Designing a nanobody against a Paracoccus monooxygenase

The site on this Paracoccus monooxygenase poses a mixed chemical problem. A strand offers backbone groups that need hydrogen-bond partners, while the helical surface beside it combines small nonpolar side chains with long, positively charged ones. A binder must make up for the water it displaces from both. Nothing here comes from experiment: structures and outcomes alike are computed.

Target sequence: MQLIVRYTHADPATFRTAFDADAEDRGRNGLTLLQLWREDDGHSWALFQVGNPKAARDYLKGAAAVFAAQAGVTATDAHFVETV

Starting nanobody: DVQLVESGGGLVQPGGSLRLSCAASGRTESILLIGWFRQAPGKEREFVVAIYRDGSTVDAVSLEGRFTISRDNAKNTVYLQINSLRPEDTAVYYCASYQKTSVSSASYYRHEMYWGQGTLVTVSS

A model of the two together, with the target as the first chain:
């Protein structure tokens, strides 16, 4: 199971700094970064391996809010996907 | 959408206490978490405390429990109780909501952050 996330953010440098700082918290919730992409100055994409689906969902509903505030993220679109 | 209005900021002496309020209006049923952040002059915005929909709370470890959140669901209002105020607590305090905007299945999450205008707390002798 993987998680694909599109972040809407105010500033790509602020986003990247906060995103890198959040890596340990994500890792504790079973999210391992596989790829990070910058779409444009207002949007970035991430691909994560999901090691613990329940913990990942709980993170998205809660602790991700603290990350979002620090990163200047105003919206998050997150998709849980399976390999076919 | 949600509108958030903070109140209760002001000038207080060190060792004092203050209670901030955040009134939420609009689509409040979609709020997953609501809480308080602060920004001191020349510093990054930092997390203080938040309350989840289920009533559980989370706070910044560095604040050592001096900050307590509570909620009145009937008024769609959260409160921040600040005790043993210190000069380093001087900041603009922001209320923020983290909420879902649509859920079509267990496989898709869209979340948004909304912010109030902030209320100034000044701690000085």
């Amino acid at each position: 199971m993987q998680l694909i996330v599109r972040y809407t953010h105010a500033d790509p440098a602020t986003f990247r700094t906060a995103f890198d700082a959040d890596a340990e918290d994500r890792g504790r919730n079973g999210l391992t970064l596989l790829q990070l992409w910058r779409e444009d100055d207002g949007h970035s994409w991430a691909l994560f391996q999901v090691g613990n689906p329940k913990a990942a969902r709980d993170y998205l509903k809660g602790a991700a809010a603290v990350f979002a505030a620090q990163a200047g993220v105003t919206a998050t679109d997150a998709h849980f996907v399976e390999t076919v | 959408d949600v509108q958030l209005v903070e109140s209760g900021g002001g000038l207080v002496q060190p060792g004092g206490s203050l209670r901030l309020s955040c009134a939420a209006s609009g689509r409040t049923e979609s709020i997953l978490l609501i809480g308080w952040f602060r920004q001191a002059p020349g510093k990054e915005r930092e997390f203080v405390v938040a309350i989840y929909r289920d009533g559980s709370t989370v706070d910044a470890v560095s604040l050592e429990g001096r900050f307590t959140i509570s909620r009145d669901n009937a008024k769609n209002t959260v409160y921040l109780q600040i005790n043993s105020l210190r000069p380093e607590d001087t900041a603009v305090y922001y209320c923020a909501s983290y909420q879902k905007t649509s859920v079509s299945s267990a496989s898709y999450y869209r979340h948004e952050m909304y912010w109030g205008q902030g209320t100034l707390v000044t701690v000085s002798s």

Numbering is sequential along each chain, not by an antibody scheme. Residues belong to the nanobody unless marked as the target's. Each mutant is built on and compared with the reference, the best design so far.

At the start, the nanobody's CDR3 loop pairs backbone to backbone with target T74, T76, A78 and F80. Framework residues F37, F47 and W115 rest against the helical surface around target V66 and A69.

1. Q: What does S107N+Y108F+E112F do in CDR3? A: It is predicted to be very harmful. Y108 hydrogen-bonds to target D77 through a hydroxyl that phenylalanine lacks, S107 pairs with the backbone of target F80, and E112 only skims the strand. The mutant cannot be placed reliably, so its contacts are unknown and no single replacement can be blamed.

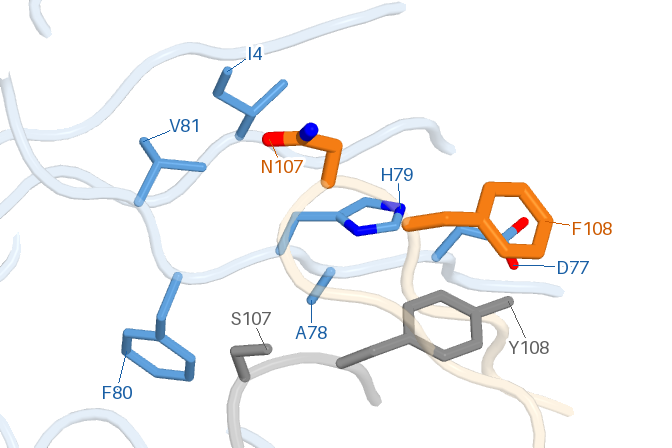
S107N and Y108F, laid onto the earlier design's pose near target D77, H79 and F80, with old side chains gray, new ones orange and target residues blue. Here and below, any dashes link polar atoms that lie close in one sampled model; the discussion ignores those that don't recur across predictions.

2. Q: How does L32M+L33I, in CDR1, fare? A: It ranks about level with the reference, which stays. M32 leans on target K61, which leucine only grazed, while I33 gives up target G62 and just brushes target A65. The small gain and loss may cancel.

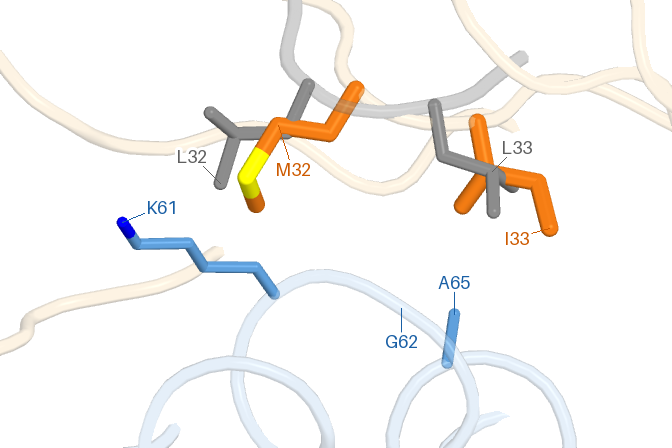
L32M and L33I beside target K61, G62 and A65.

3. Q: What follows from H111F, in the strand-pairing stretch of CDR3? A: Predicted binding is stronger, and this becomes the reference. Histidine's hydrogen bond to the backbone of target L60 goes, but phenylalanine keeps the backbone pairing and lies against target L60, K61 and T76. Covering their nonpolar parts seems worth more than the lost bond.

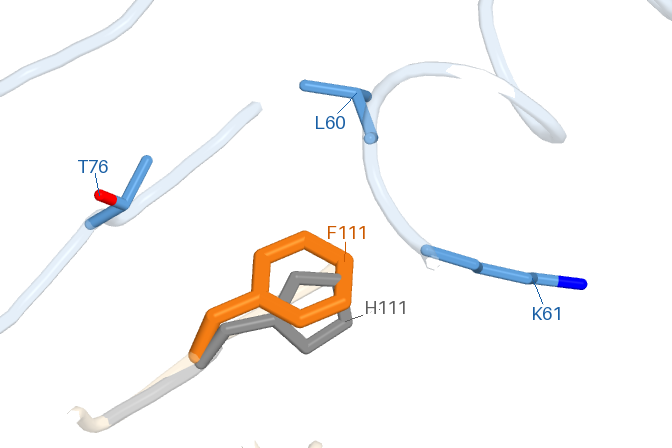
H111F among target L60, K61 and T76.

4. Q: And if F111Y adds a hydroxyl to that ring? A: The replacement is predicted to be harmless, but brings no gain, so F111 stays. Tyrosine still meets target L60 and K61, and its hydroxyl finds no partner. Side-chain contact with target T76 lapses, as does Y109's with target K61, at little apparent cost.

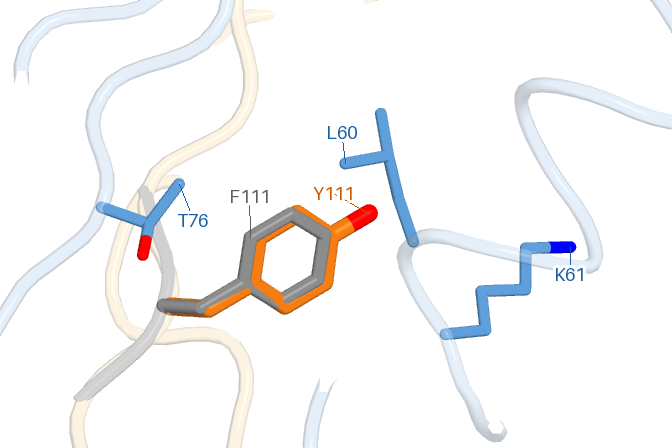
F111Y with target L60, K61 and T76.

5. Q: What is the effect of V58I in CDR2? A: Predicted binding is essentially unchanged, and V58 is kept. Neither side chain makes lasting contact with the target, so the extra carbon presumably has nothing to cover.

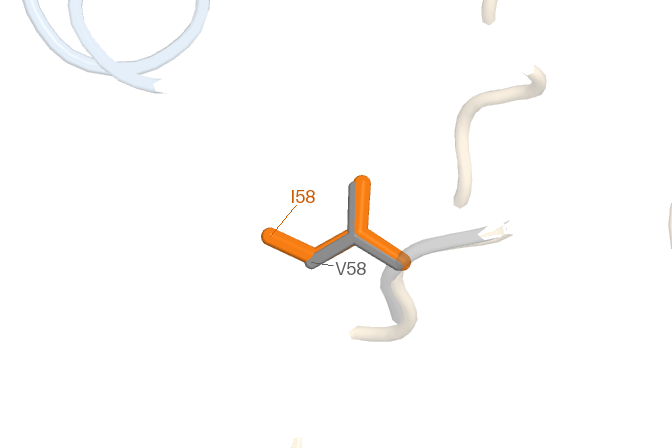
V58I, with no target residue close enough to draw.

6. Q: Where does Y98L+Y108R+F111Y, all in CDR3, rank? A: Far lower than the reference. L98 keeps target A65 but loses target K61 and the hydrogen bond to the backbone of target L60. R108 forms a salt bridge with target D77, yet elsewhere L32 and M113 lose their side-chain contacts. Since F111Y alone is tolerated, suspicion falls on the other replacements or the combination.

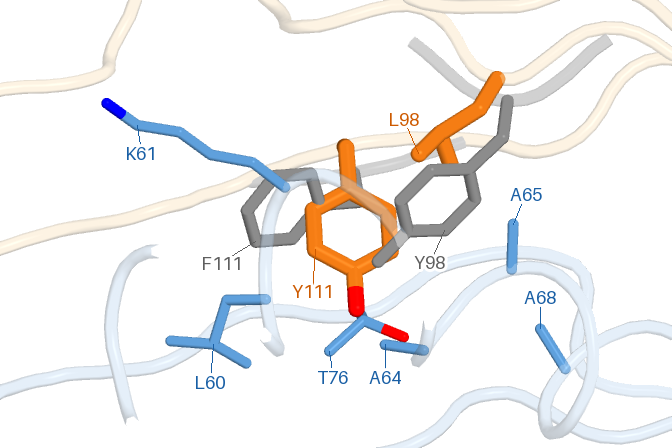
Y98L and F111Y near target L60, K61, A65 and T76.

7. Q: What happens when Y98G+Y108F+Y109E replaces three CDR3 tyrosines? A: The mutant is much less likely to bind, by the model. G98 leaves the interface, and F108 cannot hydrogen-bond to target D77. Y109 had hydrogen-bonded to target R57 and covered target R57, K61 and F80; glutamate trades this for a salt bridge to the same arginine. One charge pair apparently cannot repay so many losses.

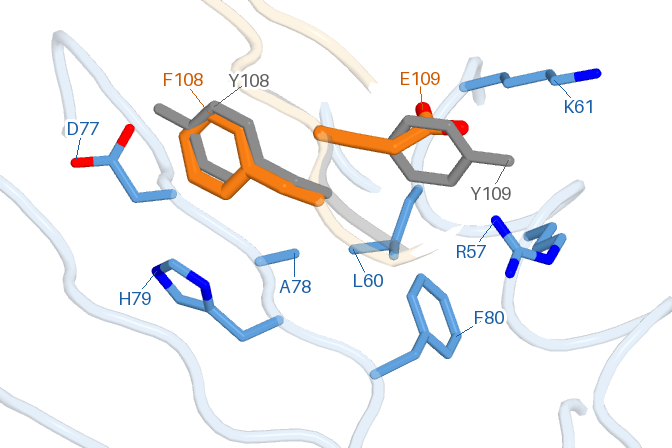
Y108F and Y109E near target R57, K61, D77 and F80.

8. Q: How does R110D+M113I act on CDR3? A: It is predicted to weaken binding greatly. R110 forms a salt bridge with target D77, and M113 touches target A65, A68 and A69. An aspartate facing an aspartate could well repel, but the mutant has no trustworthy modelled position, and the two replacements cannot be separated.

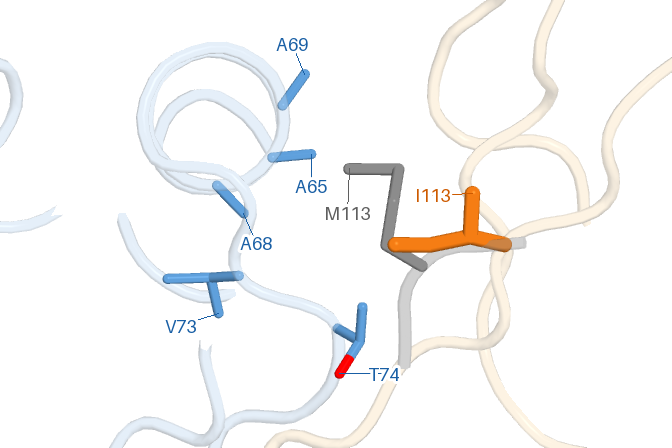
M113I near target A65, A68, A69 and T74.

9. Q: What comes of Y98F+A106I+Y109D in the same loop? A: It ranks about the same, and the reference stands. F98 loses its hydrogen bond but stays against target K61 and A65, while I106 keeps a backbone bond to target R57. D109 exchanges ring contacts for a salt bridge with that arginine. An acid can therefore serve here, which suggests that mutant 7 suffers mainly from its other replacements, though glutamate may also fit differently.

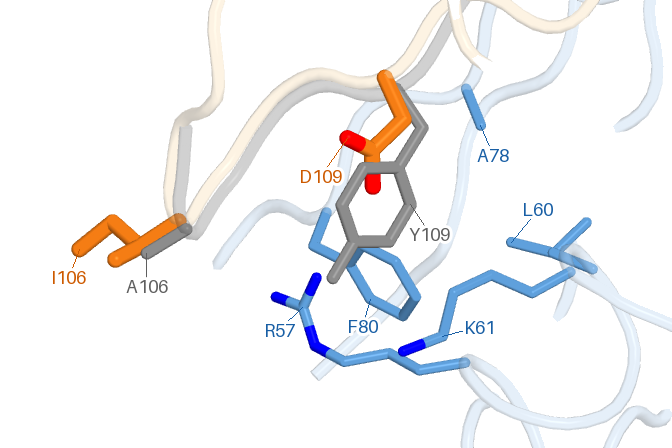
A106I and Y109D near target R57, K61 and F80.

10. Q: What does K100E+T101I+M113V bring to CDR3? A: It is predicted to be helpful, and all three replacements are carried forward. K100 had no lasting contact, whereas E100 forms a salt bridge with target K61. Position 101 stays off the target. V113 keeps its backbone pairing with target T74 but leaves the helix alanines, and A106 loses its bond to target R57. The charge reversal is the likeliest benefit, though it is not tested alone.

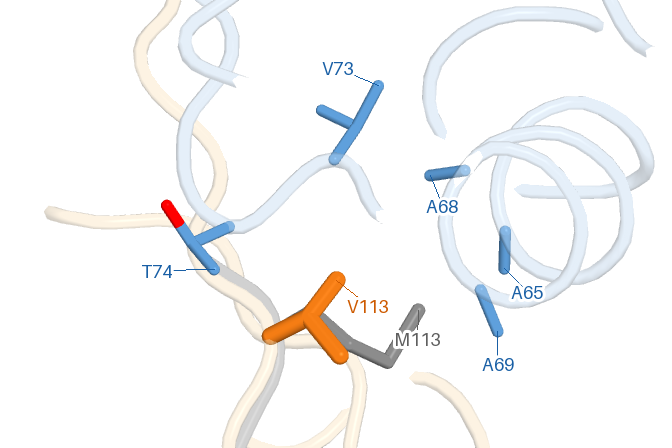
M113V near target A65, A68, A69 and T74.

11. Q: How does Y98I+Y109M+R110T, again in CDR3, compare? A: Predicted binding is much weaker. I98 retains only target A65. M109 lies along target R57, L60 and K61 without tyrosine's side-chain hydrogen bond, and T110 touches target D77 but cannot form a salt bridge. A106 regains its bond to target R57, but the combined polar losses probably outweigh it.

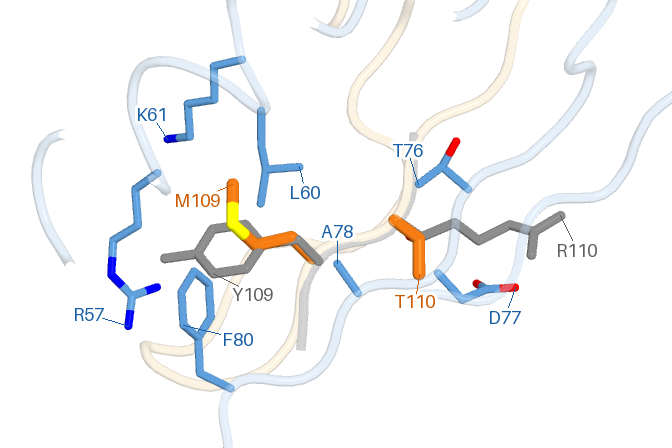
Y109M and R110T near target R57, L60, K61 and D77.

12. Q: What if L32F+F111L puts a ring into CDR1 and takes one from CDR3? A: The mutant ranks far lower. F32 touches target K61 as leucine did. L111 holds target T76 but no longer reaches target L60 or K61, and Y98 also leaves those two, bonding instead to the backbone of target A65. Poorer filling between helix and strand is a plausible cause, although L32F may contribute.

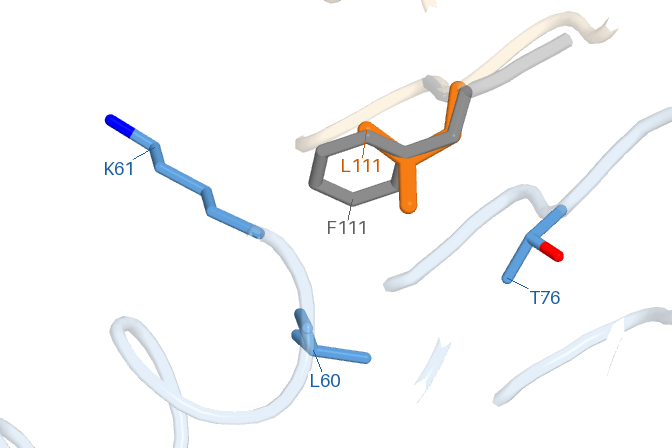
F111L with target L60, K61 and T76.

13. Q: What is the outcome of Y98F+Y109R in CDR3? A: It is predicted to weaken binding. F98 keeps its contacts without the hydrogen bond, while R109 loses the ring contacts and brings a positive charge close to target R57. Mutant 9 tolerates F98 alongside an acidic residue at 109, so repulsion is the likelier explanation.

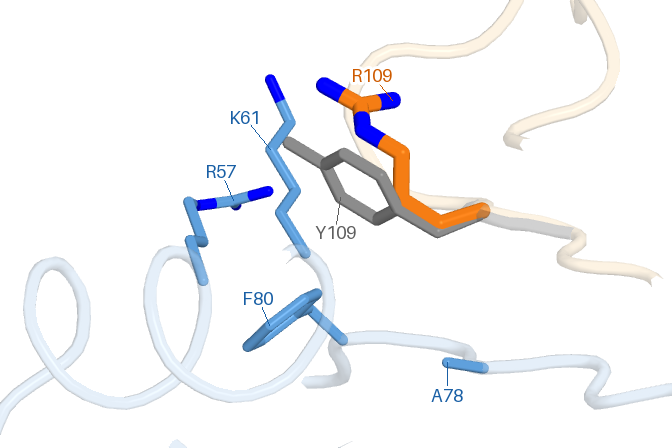
Y109R near target R57, K61, A78 and F80.

14. Q: How does L32F+Y108F+Y109G, spanning CDR1 and CDR3, turn out? A: By the model, it is far less likely to bind. It enlarges the residue beside target K61, removes the hydroxyl that bonds to target D77, and deletes the ring covering target R57 and F80. Glycine may also loosen the loop, but no dependable complex emerges to show what matters most.

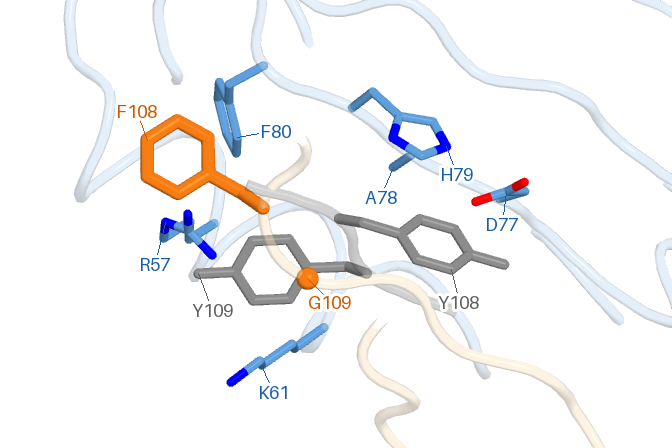
Y108F and Y109G near target R57, D77, H79 and F80.

15. Q: What about Y52A+Y109N+F111D, across CDR2 and CDR3? A: This is predicted to be very harmful. A52 loses tyrosine's contact with target G62. N109 and D111 merely graze the target strand, their backbone pairing is gone, and the nanobody shifts. Small polar side chains at both positions probably leave too little to hold CDR3 in place.

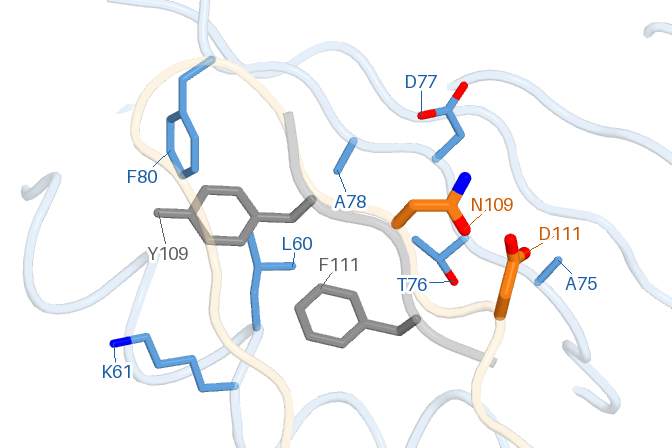
Y109N and F111D near target L60, K61, T76 and A78.

16. Q: What does Y52D+S104G, in CDR2 and CDR3, change? A: The mutant ranks higher and becomes the reference. D52 gives up target G62, and position 104 has no lasting contact before or after. Elsewhere, L33 gains target V66, F47 moves from target V66 to A69, and Y98 leaves target L60 and K61. E44 approaches the like charge of target D11. The nanobody may settle better overall, but the contacts do not clearly explain the gain.

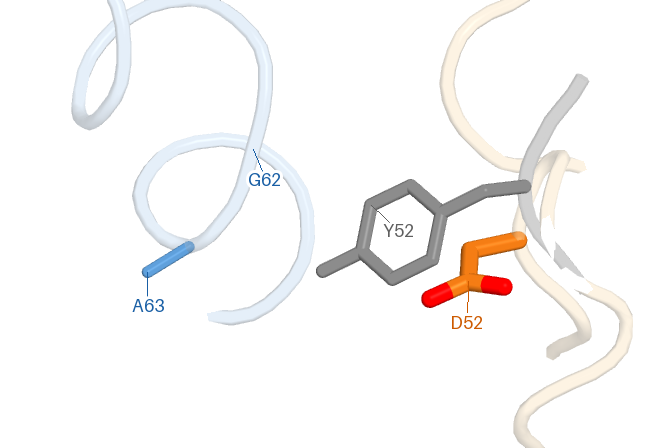
Y52D near target G62 and A63.

17. Q: How does Y109L+F111L, with two leucines in CDR3, fare? A: Predicted binding is weaker. Both keep their backbone pairing, but L109 loses target R57 and F80, and L111 loses its side-chain contacts. Several shifts seen in mutant 16 also reverse. Nonpolar character alone seems insufficient; shape and reach probably matter too.

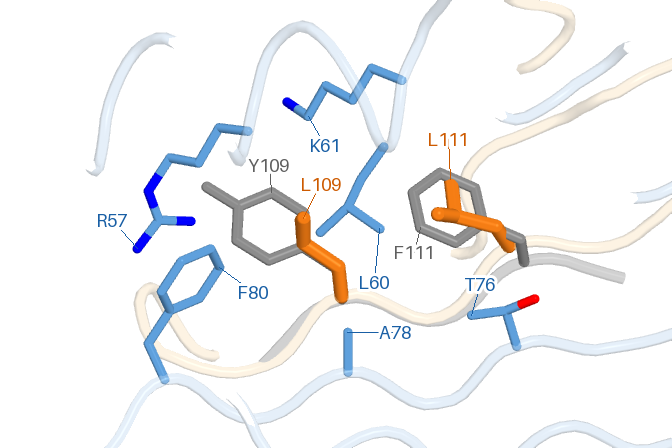
Y109L and F111L near target R57, L60, T76 and F80.

18. Q: What does F111M do on its own? A: It is predicted to be harmless, with no gain, so F111 remains. Methionine keeps the backbone pairing and touches target L60, though not target K61 or T76. A ring is thus not essential: a flexible chain that reaches this leucine appears to suffice.

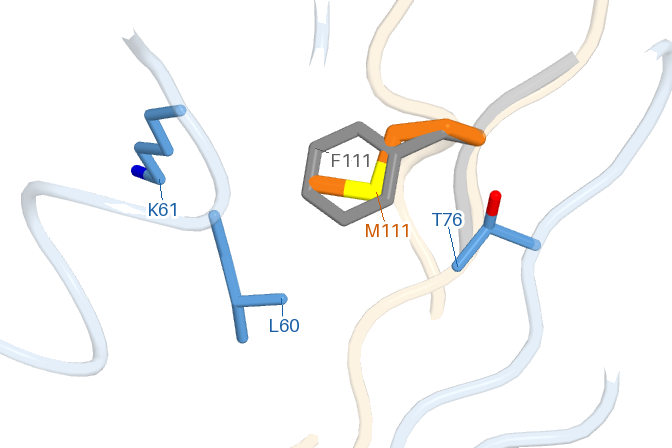
F111M with target L60, K61 and T76.

19. Q: Where does Y98F+Y108M+Y109H, within CDR3, land? A: It ranks far lower. In this reference Y98 hydrogen-bonds to target T76, Y108 to target D77 and Y109 to target R57, and the mutant loses each bond. H109's side chain meets only target L60, while F111 slips from target L60 and K61 toward target A68. The losses probably add up.

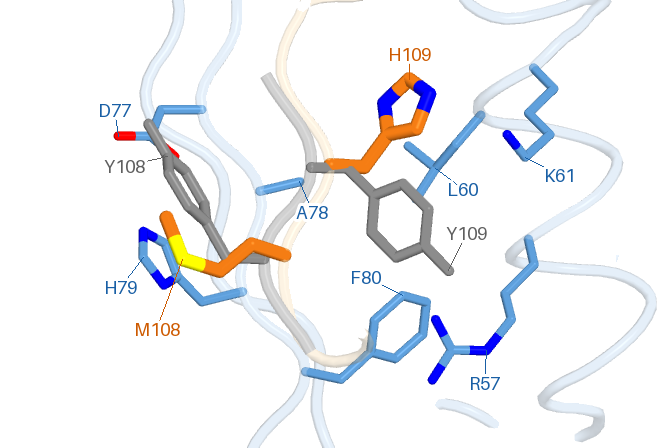
Y108M and Y109H near target R57, L60, D77 and H79.

The best design is mutant 16, which carries Y52D+K100E+T101I+S104G+H111F+M113V. It ranks far higher than the start, and its modelled interface is a confident one.

Final nanobody: DVQLVESGGGLVQPGGSLRLSCAASGRTESILLIGWFRQAPGKEREFVVAIDRDGSTVDAVSLEGRFTISRDNAKNTVYLQINSLRPEDTAVYYCASYQEISVGSASYYRFEVYWGQGTLVTVSS

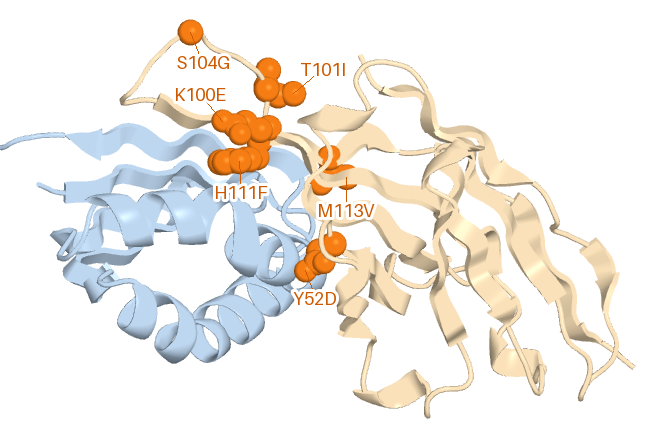
The whole final complex, with the target pale blue, the nanobody pale orange and side chains that differ from the start as orange spheres.

What does this target want? The predictions favor a CDR3 that pairs with the target strand through the backbones of positions 107, 109, 111 and 113, while L33, F37 and F47 give nonpolar cover to the helix around target A65, V66 and A69. At 111 they favor a large, mostly nonpolar side chain that reaches target L60: phenylalanine, with tyrosine and methionine about equal. At 98 they favor an aromatic ring against the helix.

Charges should complement the target. The favored pattern has glutamate at 100 facing target K61, tyrosine (or, in one combination, aspartate) at 109 facing target R57, and Y108 and R110 engaging target D77. Every mutant that alters 108 or 110 ranks far lower, although neither is changed alone.

The predictions argue against a positive charge at 109, leucine or aspartate at 111, losing the ring at 98, and stripping several CDR3 tyrosines at once. These warnings all come from combined replacements, so they are firmer for the combinations than for any single residue.